# An antibody Fv against a PadR family regulator

The target was a PadR family transcriptional regulator from Candidatus Edwardsbacteria. Its site was a largely helical surface, bordered by strands and loops, that mixed aromatic and proline side chains with many basic ones.

Target sequence: MSPRSSDTERLHAPVGCDCHSRRIPRFVVPSLLLLLKVKPGYGYELMQRIDEMGLFNGPADPAAVYRTLRKLESNKLVQSAWDTQNKGPARRCYRITAAGQKSLKTWRSLIAERKKSLEQLLRMFDEG

Starting Fv sequence: VH: EVQLQQSGPELVKPGASVKMSCKASGYTYTDMFMHWVKQKPGQGLEWIGFIFFFNGTTKYNEKFKGKATLTSDKSSSTAYMELSSLTSKDSAVYYCARTEGDDLIITYWGQGTTLTVSS VL: DVLMTQTPLSLPVSLGDQASISCRSSQSLDDDDDDYDLEWYLQKPGQSPKLLIYKVSNRFSGVPDRFSGSGSGTDFTLKISRVEAEDLGVYYCFQQGDDSDTFGGGTKLEIK

Heavy- and light-chain residues are prefixed H: and L:, target residues have no prefix, and numbering is sequential along each chain. All structures and effects on binding were computed, and none has been tested experimentally.

At the start, H:Phe33, H:Phe50, H:Phe52 and H:Leu104 covered a patch formed by Pro62, Ala63 and Tyr66, while light-chain aspartates paired with Arg67 and Arg70. Each mutant was compared with the parent sequence, meaning the best design up to that point.

## H:Asp102 to Leu, L:Gly97 to Tyr and L:Asp99 to Pro

This mutant showed a large loss in predicted affinity. In the parent, H:Asp102 of CDR-H3 lay against Tyr66 and formed a salt bridge with Arg92, while the two CDR-L3 residues only grazed Arg67 and Arg23. The mutant could not be placed reliably on the target, so the loss could not be traced to any one contact or mutation.

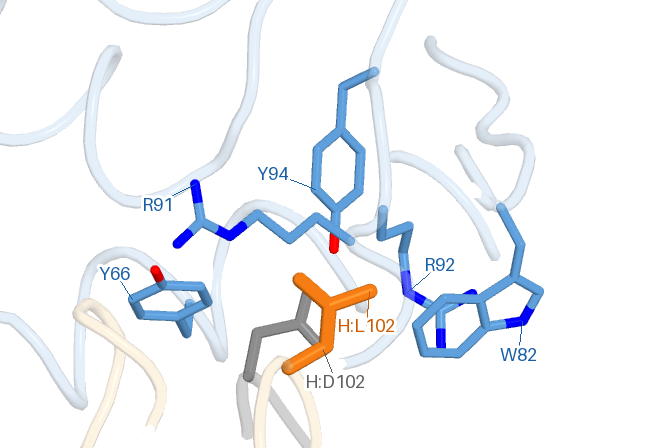
H:Asp102 to Leu, laid onto the parent's pose near Tyr66, Trp82 and Arg92, with the old side chain gray, the new one orange and target residues blue. In every panel, a dashed line is a polar contact in that particular model; some don't hold up in repeat predictions, and the text doesn't count them.

## H:Tyr27 to Glu, L:Asp37 to Tyr and L:Asp98 to Glu

For modeled binding, these mutations were neutral, and the parent was kept. H:Glu27 gave up the tyrosine's contact with Pro89. L:Tyr37 rested on Arg67 instead of pairing with Arg70, and L:Glu98 only brushed Asp61 and Arg67, losing the aspartate's salt bridge to Arg67. Possible compensation came from H:Asp31 meeting Tyr66 and from the relief of a like-charge approach between L:Lys55 and Arg70.

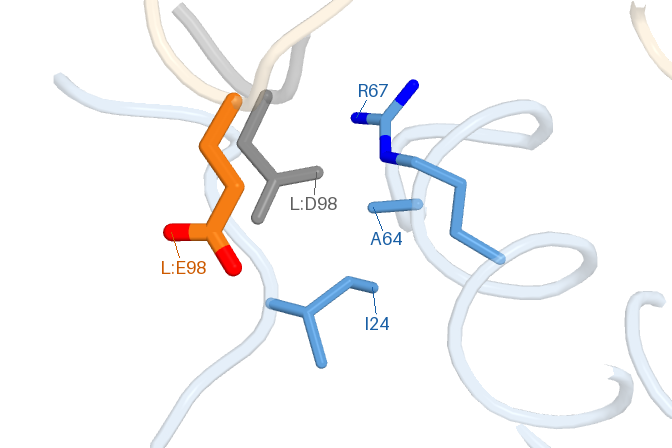
L:Asp98 to Glu, shown with Ile24, Ala64 and Arg67.

## H:Asp103 to Asn

Predicted affinity was essentially unaltered by this mutation. The CDR-H3 aspartate had scarcely reached Arg70, and its uncharged amide counterpart made no lasting contact. Arg70 lost both its salt bridge to L:Asp37 and its unfavorable proximity to L:Lys55, changes that may have offset each other.

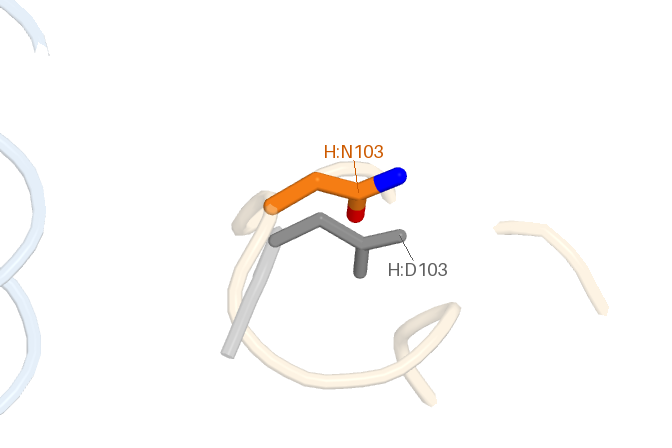
H:Asp103 to Asn, with no target residue near enough to be drawn.

## H:Tyr27 to Met

According to the model, this mutation probably did not alter affinity. The CDR-H1 tyrosine had packed against Pro89, a common pairing of aromatic and proline rings, whereas methionine found no stable partner. As with glutamate earlier, losing this contact appeared to cost little.

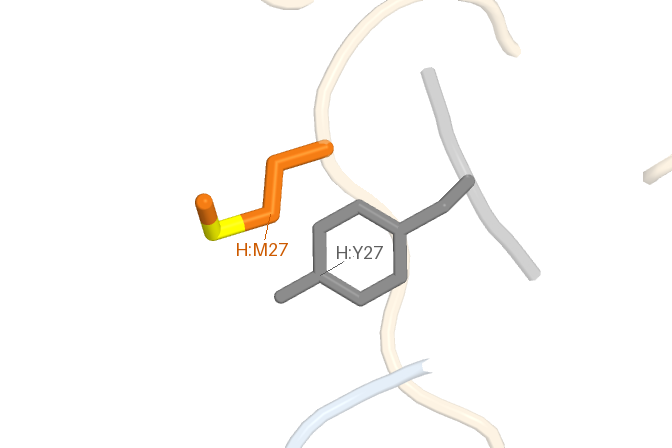
H:Tyr27 to Met, with the parent laid onto the new pose and no target residue within drawing range.

## L:Gly97 to Asn

For this mutant, predicted binding persisted unchanged. Glycine and asparagine both made only glancing contact with Arg67, so the added amide apparently had nothing useful to do.

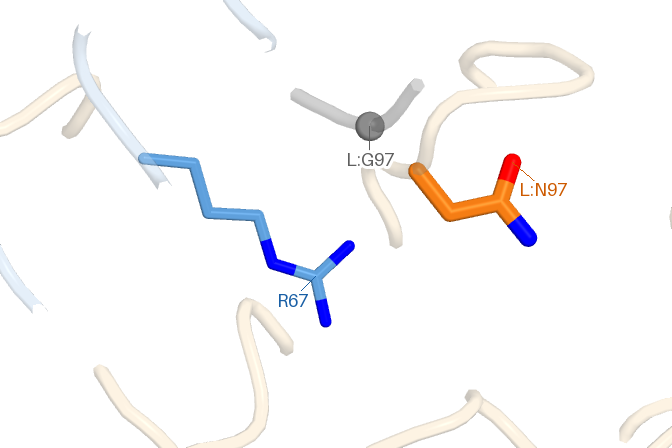
L:Gly97 to Asn, shown with Arg67.

## H:Phe54 to Trp

This mutation seemed neutral for computed binding. The CDR-H2 phenylalanine had lain against Tyr44 and Gln48, but the larger indole kept only Tyr44. Although H:Asp102 added packing against Arg92, the extra aromatic surface brought no evident return.

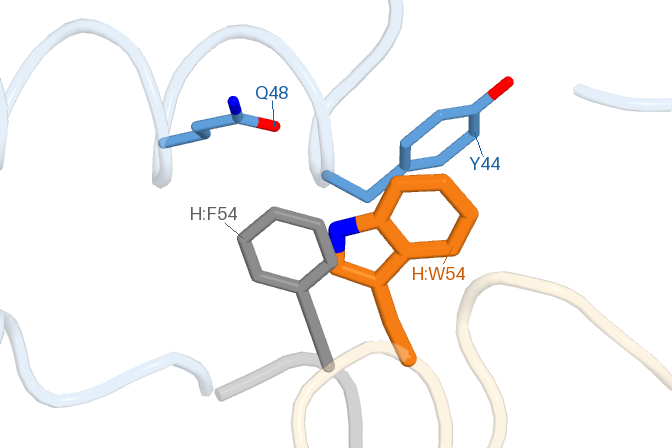
H:Phe54 to Trp, shown with Tyr44 and Gln48.

## L:Asp33 to Leu

Modeled against the target, this mutant showed no real change in affinity. The CDR-L1 aspartate had hydrogen-bonded to Ser74. Leucine instead packed against Lys71 and Asn75 and bonded to Asn75 through its backbone. H:Tyr29 also reached Trp82 and Ala90, and H:Asp31 reached Tyr66. The added contacts were not enough to displace the parent.

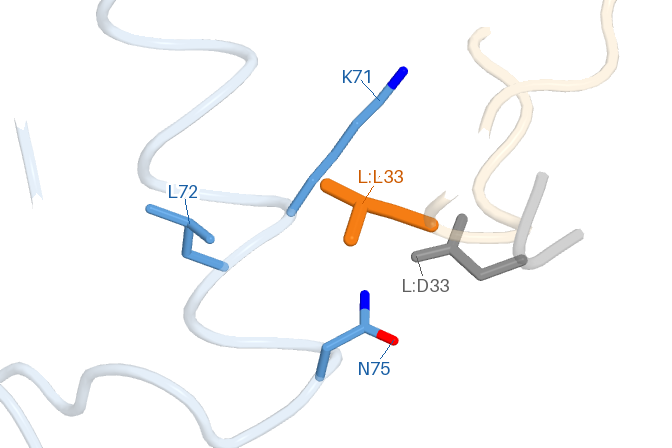
L:Asp33 to Leu near Lys71, Leu72 and Asn75, with the parent laid onto the new pose.

## H:Phe54 to Leu

For binding to the target, this mutation was predicted to be neutral. Like tryptophan, leucine kept Tyr44 and lost Gln48, suggesting that a hydrophobic side chain sufficed here without being aromatic. The pose shifted, bringing L:Asp30 into a salt bridge with Lys71 and L:Asp35 against the same lysine, while L:Asp37 parted from Arg70.

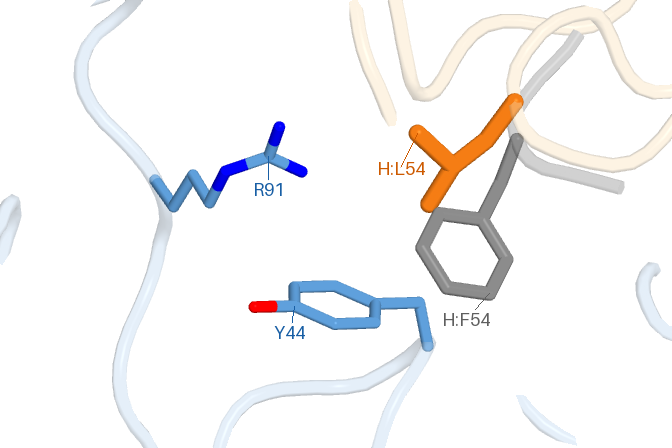
H:Phe54 to Leu near Tyr44 and Arg91, with the parent laid onto the new pose.

## L:Asp99 to Asn

Expected affinity remained at the parent's level. The CDR-L3 aspartate had only skimmed Arg23, and asparagine held no persistent contact. A charge so loosely engaged probably contributed little in this parent.

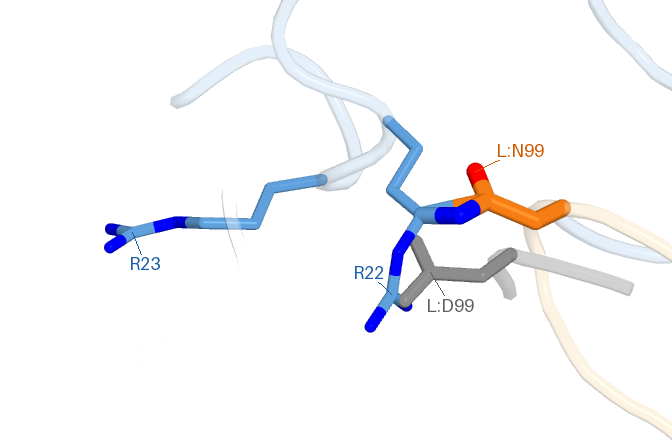
L:Asp99 to Asn, shown with Arg22 and Arg23.

## H:Thr57 to Gly, H:Asp102 to Met and L:Gln96 to Lys

According to the model, these mutations lowered affinity sharply, and no dependable pose emerged. Glycine removed a CDR-H2 side chain that had touched Pro62, methionine removed the charge paired with Arg92, and lysine put a positive charge where glutamine had grazed Arg67. Any of these could have contributed. This was the second severe loss involving an aliphatic residue at H:102, but each had included two other mutations.

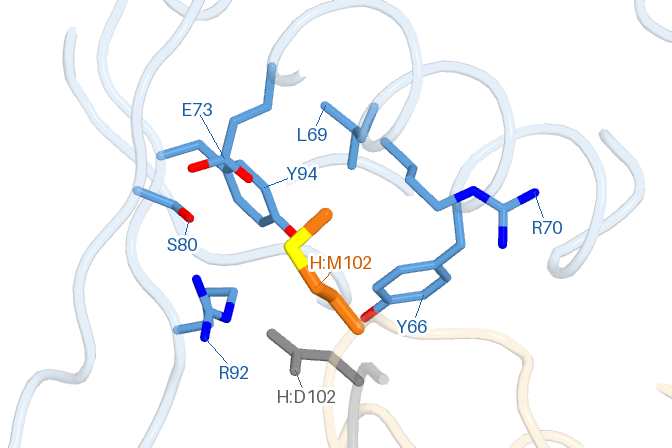
H:Asp102 to Met, shown with Tyr66, Arg70, Glu73, Arg92 and Tyr94.

## H:Thr30 to Asn

For this mutant, predicted binding improved, and it became the parent sequence. The CDR-H1 threonine had made only marginal contact with Arg91, whereas asparagine packed against Tyr44. H:Asp102 also gained packing on Arg92, although the L:Asp37 bridge to Arg70 was lost. The new Tyr44 contact was the likeliest source of the gain, since a flat amide can sit comfortably against an aromatic ring.

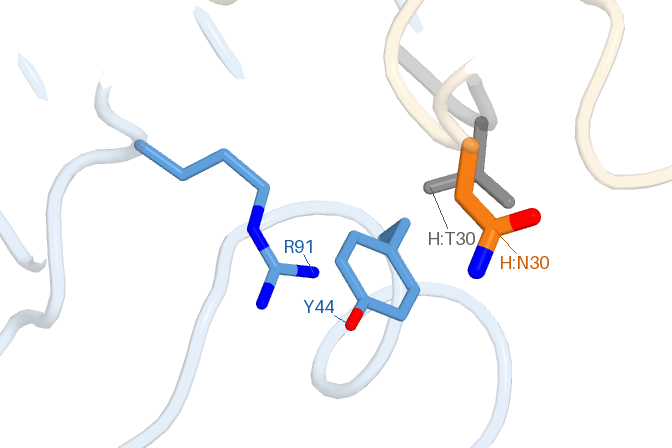
H:Thr30 to Asn, shown with Tyr44 and Arg91.

## L:Gly97 to Gln

This mutation seemed to hurt computed binding and was set aside. In the new parent, the backbone of L:Gly97 hydrogen-bonded to Arg67, but glutamine barely reached that residue. H:Lys59 also stopped packing on Asp61, and a new bond from H:Asp102 to Tyr94 did not make up the difference. The lost backbone bond may explain the contrast with asparagine, which had been tolerated in a parent that lacked this bond.

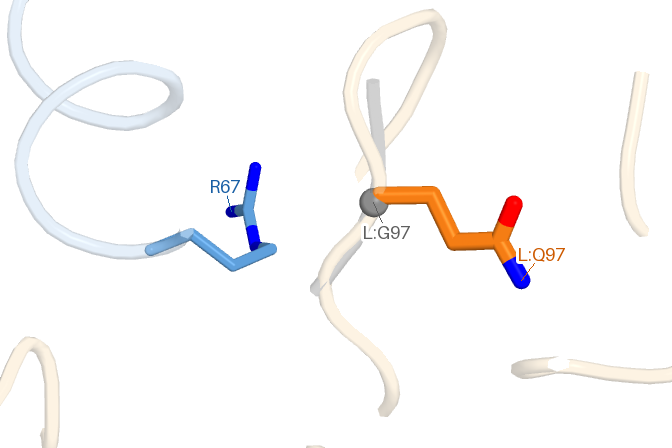
L:Gly97 to Gln near Arg67, with the parent laid onto the new pose.

## H:Asp102 to Tyr

This mutant showed no change in predicted affinity and was not carried forward. Tyrosine gave up the salt bridge to Arg92 but kept the packing on Tyr66 and Arg92 and extended it to Trp82. L:Asp37 regained Arg70. A negative charge at H:102 was thus dispensable, perhaps because a broad ring could make up for it among aromatic and arginine neighbors.

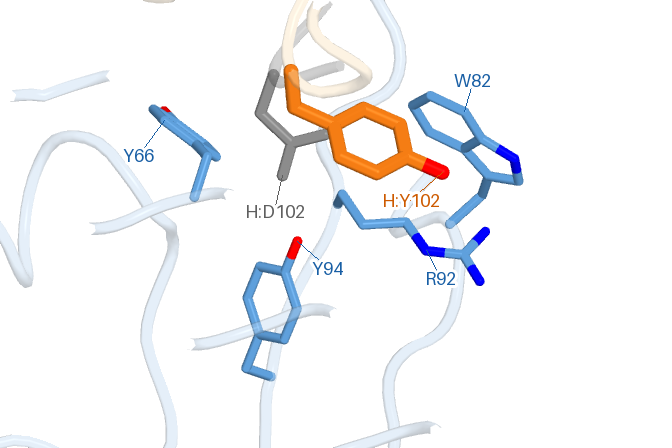
H:Asp102 to Tyr, shown with Tyr66, Trp82, Arg92 and Tyr94.

## H:Thr57 to Val, H:Asp102 to Tyr and L:Gly97 to Gln

For modeled binding, this combination was neutral, leaving the parent in place. Valine, which has a methyl in place of threonine's hydroxyl, touched Pro59 as well as Pro62. H:Tyr102 exchanged the salt bridge for a hydrogen bond to Arg92 and packed on Arg92 and Tyr94. H:Phe52 reached Met47, and L:Asp35 and L:Asp37 both paired with Arg70.

On the other side, L:Gln97 again lacked the backbone bond to Arg67, and H:Lys59 lost its packing on Asp61. The heavy-chain mutations may have offset the cost of the glutamine.

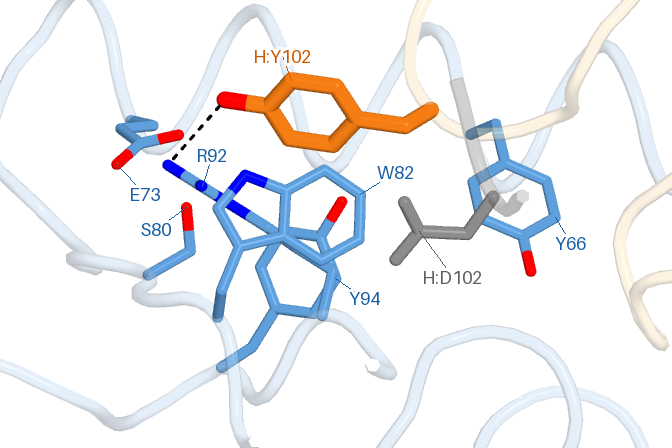
H:Asp102 to Tyr in this triple mutant, shown with Tyr66, Trp82, Arg92 and Tyr94.

## H:Thr57 to Val, H:Asp102 to Tyr and H:Thr107 to Asp

Predicted affinity improved, and all three mutations entered the parent sequence. H:Val57 again spanned Pro59 and Pro62, nonpolar rings well suited to its methyl groups. H:Tyr102 packed on Trp82 and Arg92 and hydrogen-bonded to the arginine. The Met47 contact and both Arg70 bridges reappeared, as did the loss of H:Lys59 packing.

Position H:107 in CDR-H3 had no stable target contact before or after, so contacts could not explain any effect it had. This mutant differed from the preceding one both in gaining H:Asp107 and in retaining L:Gly97, and no single mutation could be credited.

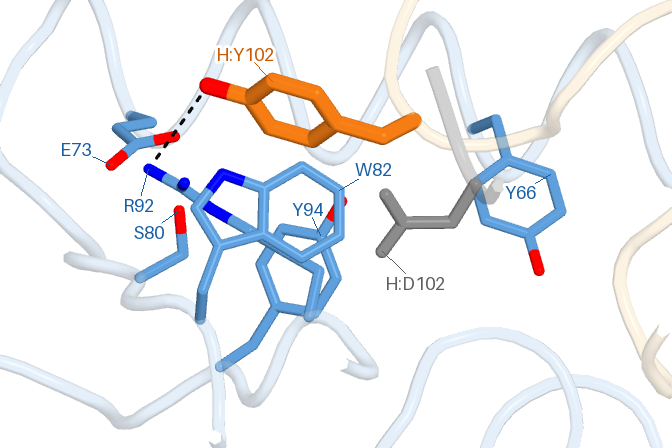
H:Asp102 to Tyr, shown with Tyr66, Glu73, Trp82, Arg92 and Tyr94.

## H:Val57 to Ala, H:Leu104 to Asn and L:Asp31 to Gly

According to the model, these mutations probably lowered affinity, and the parent was retained. Alanine kept Pro62 but no longer reached Pro59. In CDR-H3, asparagine left the leucine's place against Tyr66 and Arg67 and lay against Arg70. In CDR-L1, glycine removed a salt bridge to Lys71.

Arg70 gained backbone hydrogen bonds from H:Gly101 and H:Tyr102 but lost its contacts with L:Asp35 and L:Lys55. Reduced nonpolar packing and fewer ion pairs were both plausible causes, and they could not be separated.

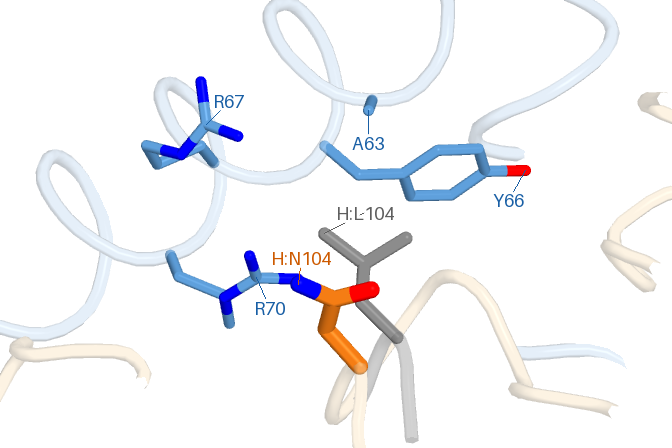
H:Leu104 to Asn, shown with Ala63, Tyr66, Arg67 and Arg70.

## H:Asn30 to Pro

For this mutant, predicted binding stayed much the same, and asparagine was kept. Proline packed on Tyr44 as asparagine had, suggesting that contact with the ring mattered more than the amide's capacity for hydrogen bonding.

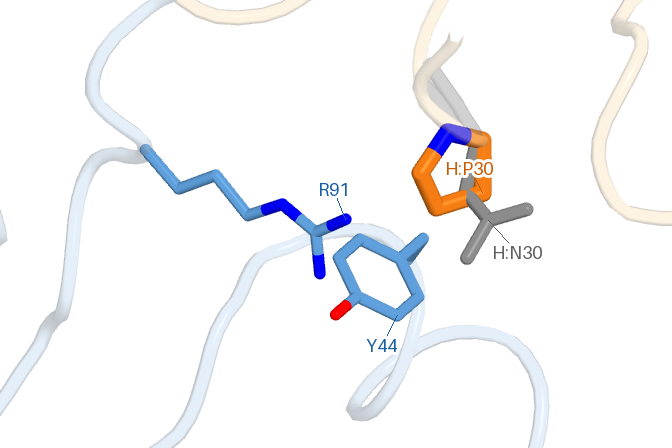
H:Asn30 to Pro, shown with Tyr44 and Arg91.

## The resulting design

The best design carried H:Thr30 to Asn, H:Thr57 to Val, H:Asp102 to Tyr and H:Thr107 to Asp, with the light chain unchanged. It was predicted to bind better than the starting Fv, and its interface was modeled with moderate confidence.

Final Fv sequence: VH: EVQLQQSGPELVKPGASVKMSCKASGYTYNDMFMHWVKQKPGQGLEWIGFIFFFNGVTKYNEKFKGKATLTSDKSSSTAYMELSSLTSKDSAVYYCARTEGYDLIIDYWGQGTTLTVSS VL: DVLMTQTPLSLPVSLGDQASISCRSSQSLDDDDDDYDLEWYLQKPGQSPKLLIYKVSNRFSGVPDRFSGSGSGTDFTLKISRVEAEDLGVYYCFQQGDDSDTFGGGTKLEIK

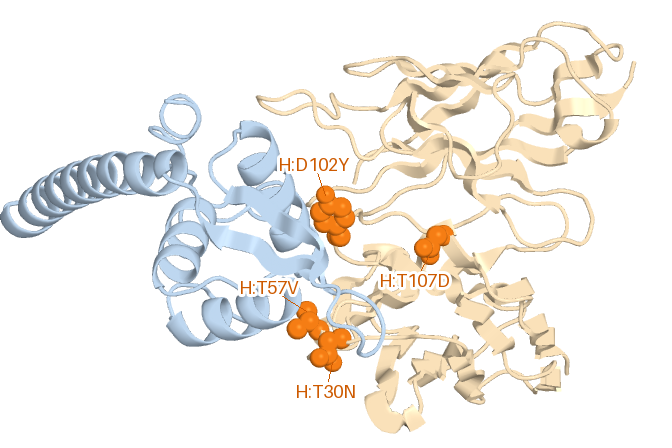
The whole final complex, with the target pale blue, the binder pale orange and side chains that differ from the start as orange spheres.

## What the target wanted from a binder

The predictions favored a largely nonpolar heavy-chain surface over Tyr44, Met47, Pro59, Pro62, Ala63 and Tyr66. It was built from H:Phe33, H:Phe50, H:Phe52, H:Val57 and H:Leu104, although the three phenylalanines were never varied. Tyr44 was served by asparagine or proline at H:30 and by any of three hydrophobic residues at H:54. At H:102, aspartate or tyrosine could engage Arg92.

The basic part of the site was met by light-chain aspartates: L:Asp31 with Lys71, L:Asp35 and L:Asp37 with Arg70, L:Asp98 with Arg67 and L:Asp99 with Arg22. Individual salt bridges came and went at little predicted cost, so an acidic surface may have mattered more than any one pair. Glycine was preferred at L:97, where its backbone bonded to Arg67.

The clearest single mutation to avoid was L:Gly97 to Gln. The predictions also argued against trimming H:57 while making H:104 polar and removing L:Asp31. Leucine or methionine at H:102 and lysine at L:96 remained suspect, though they appeared only in combinations.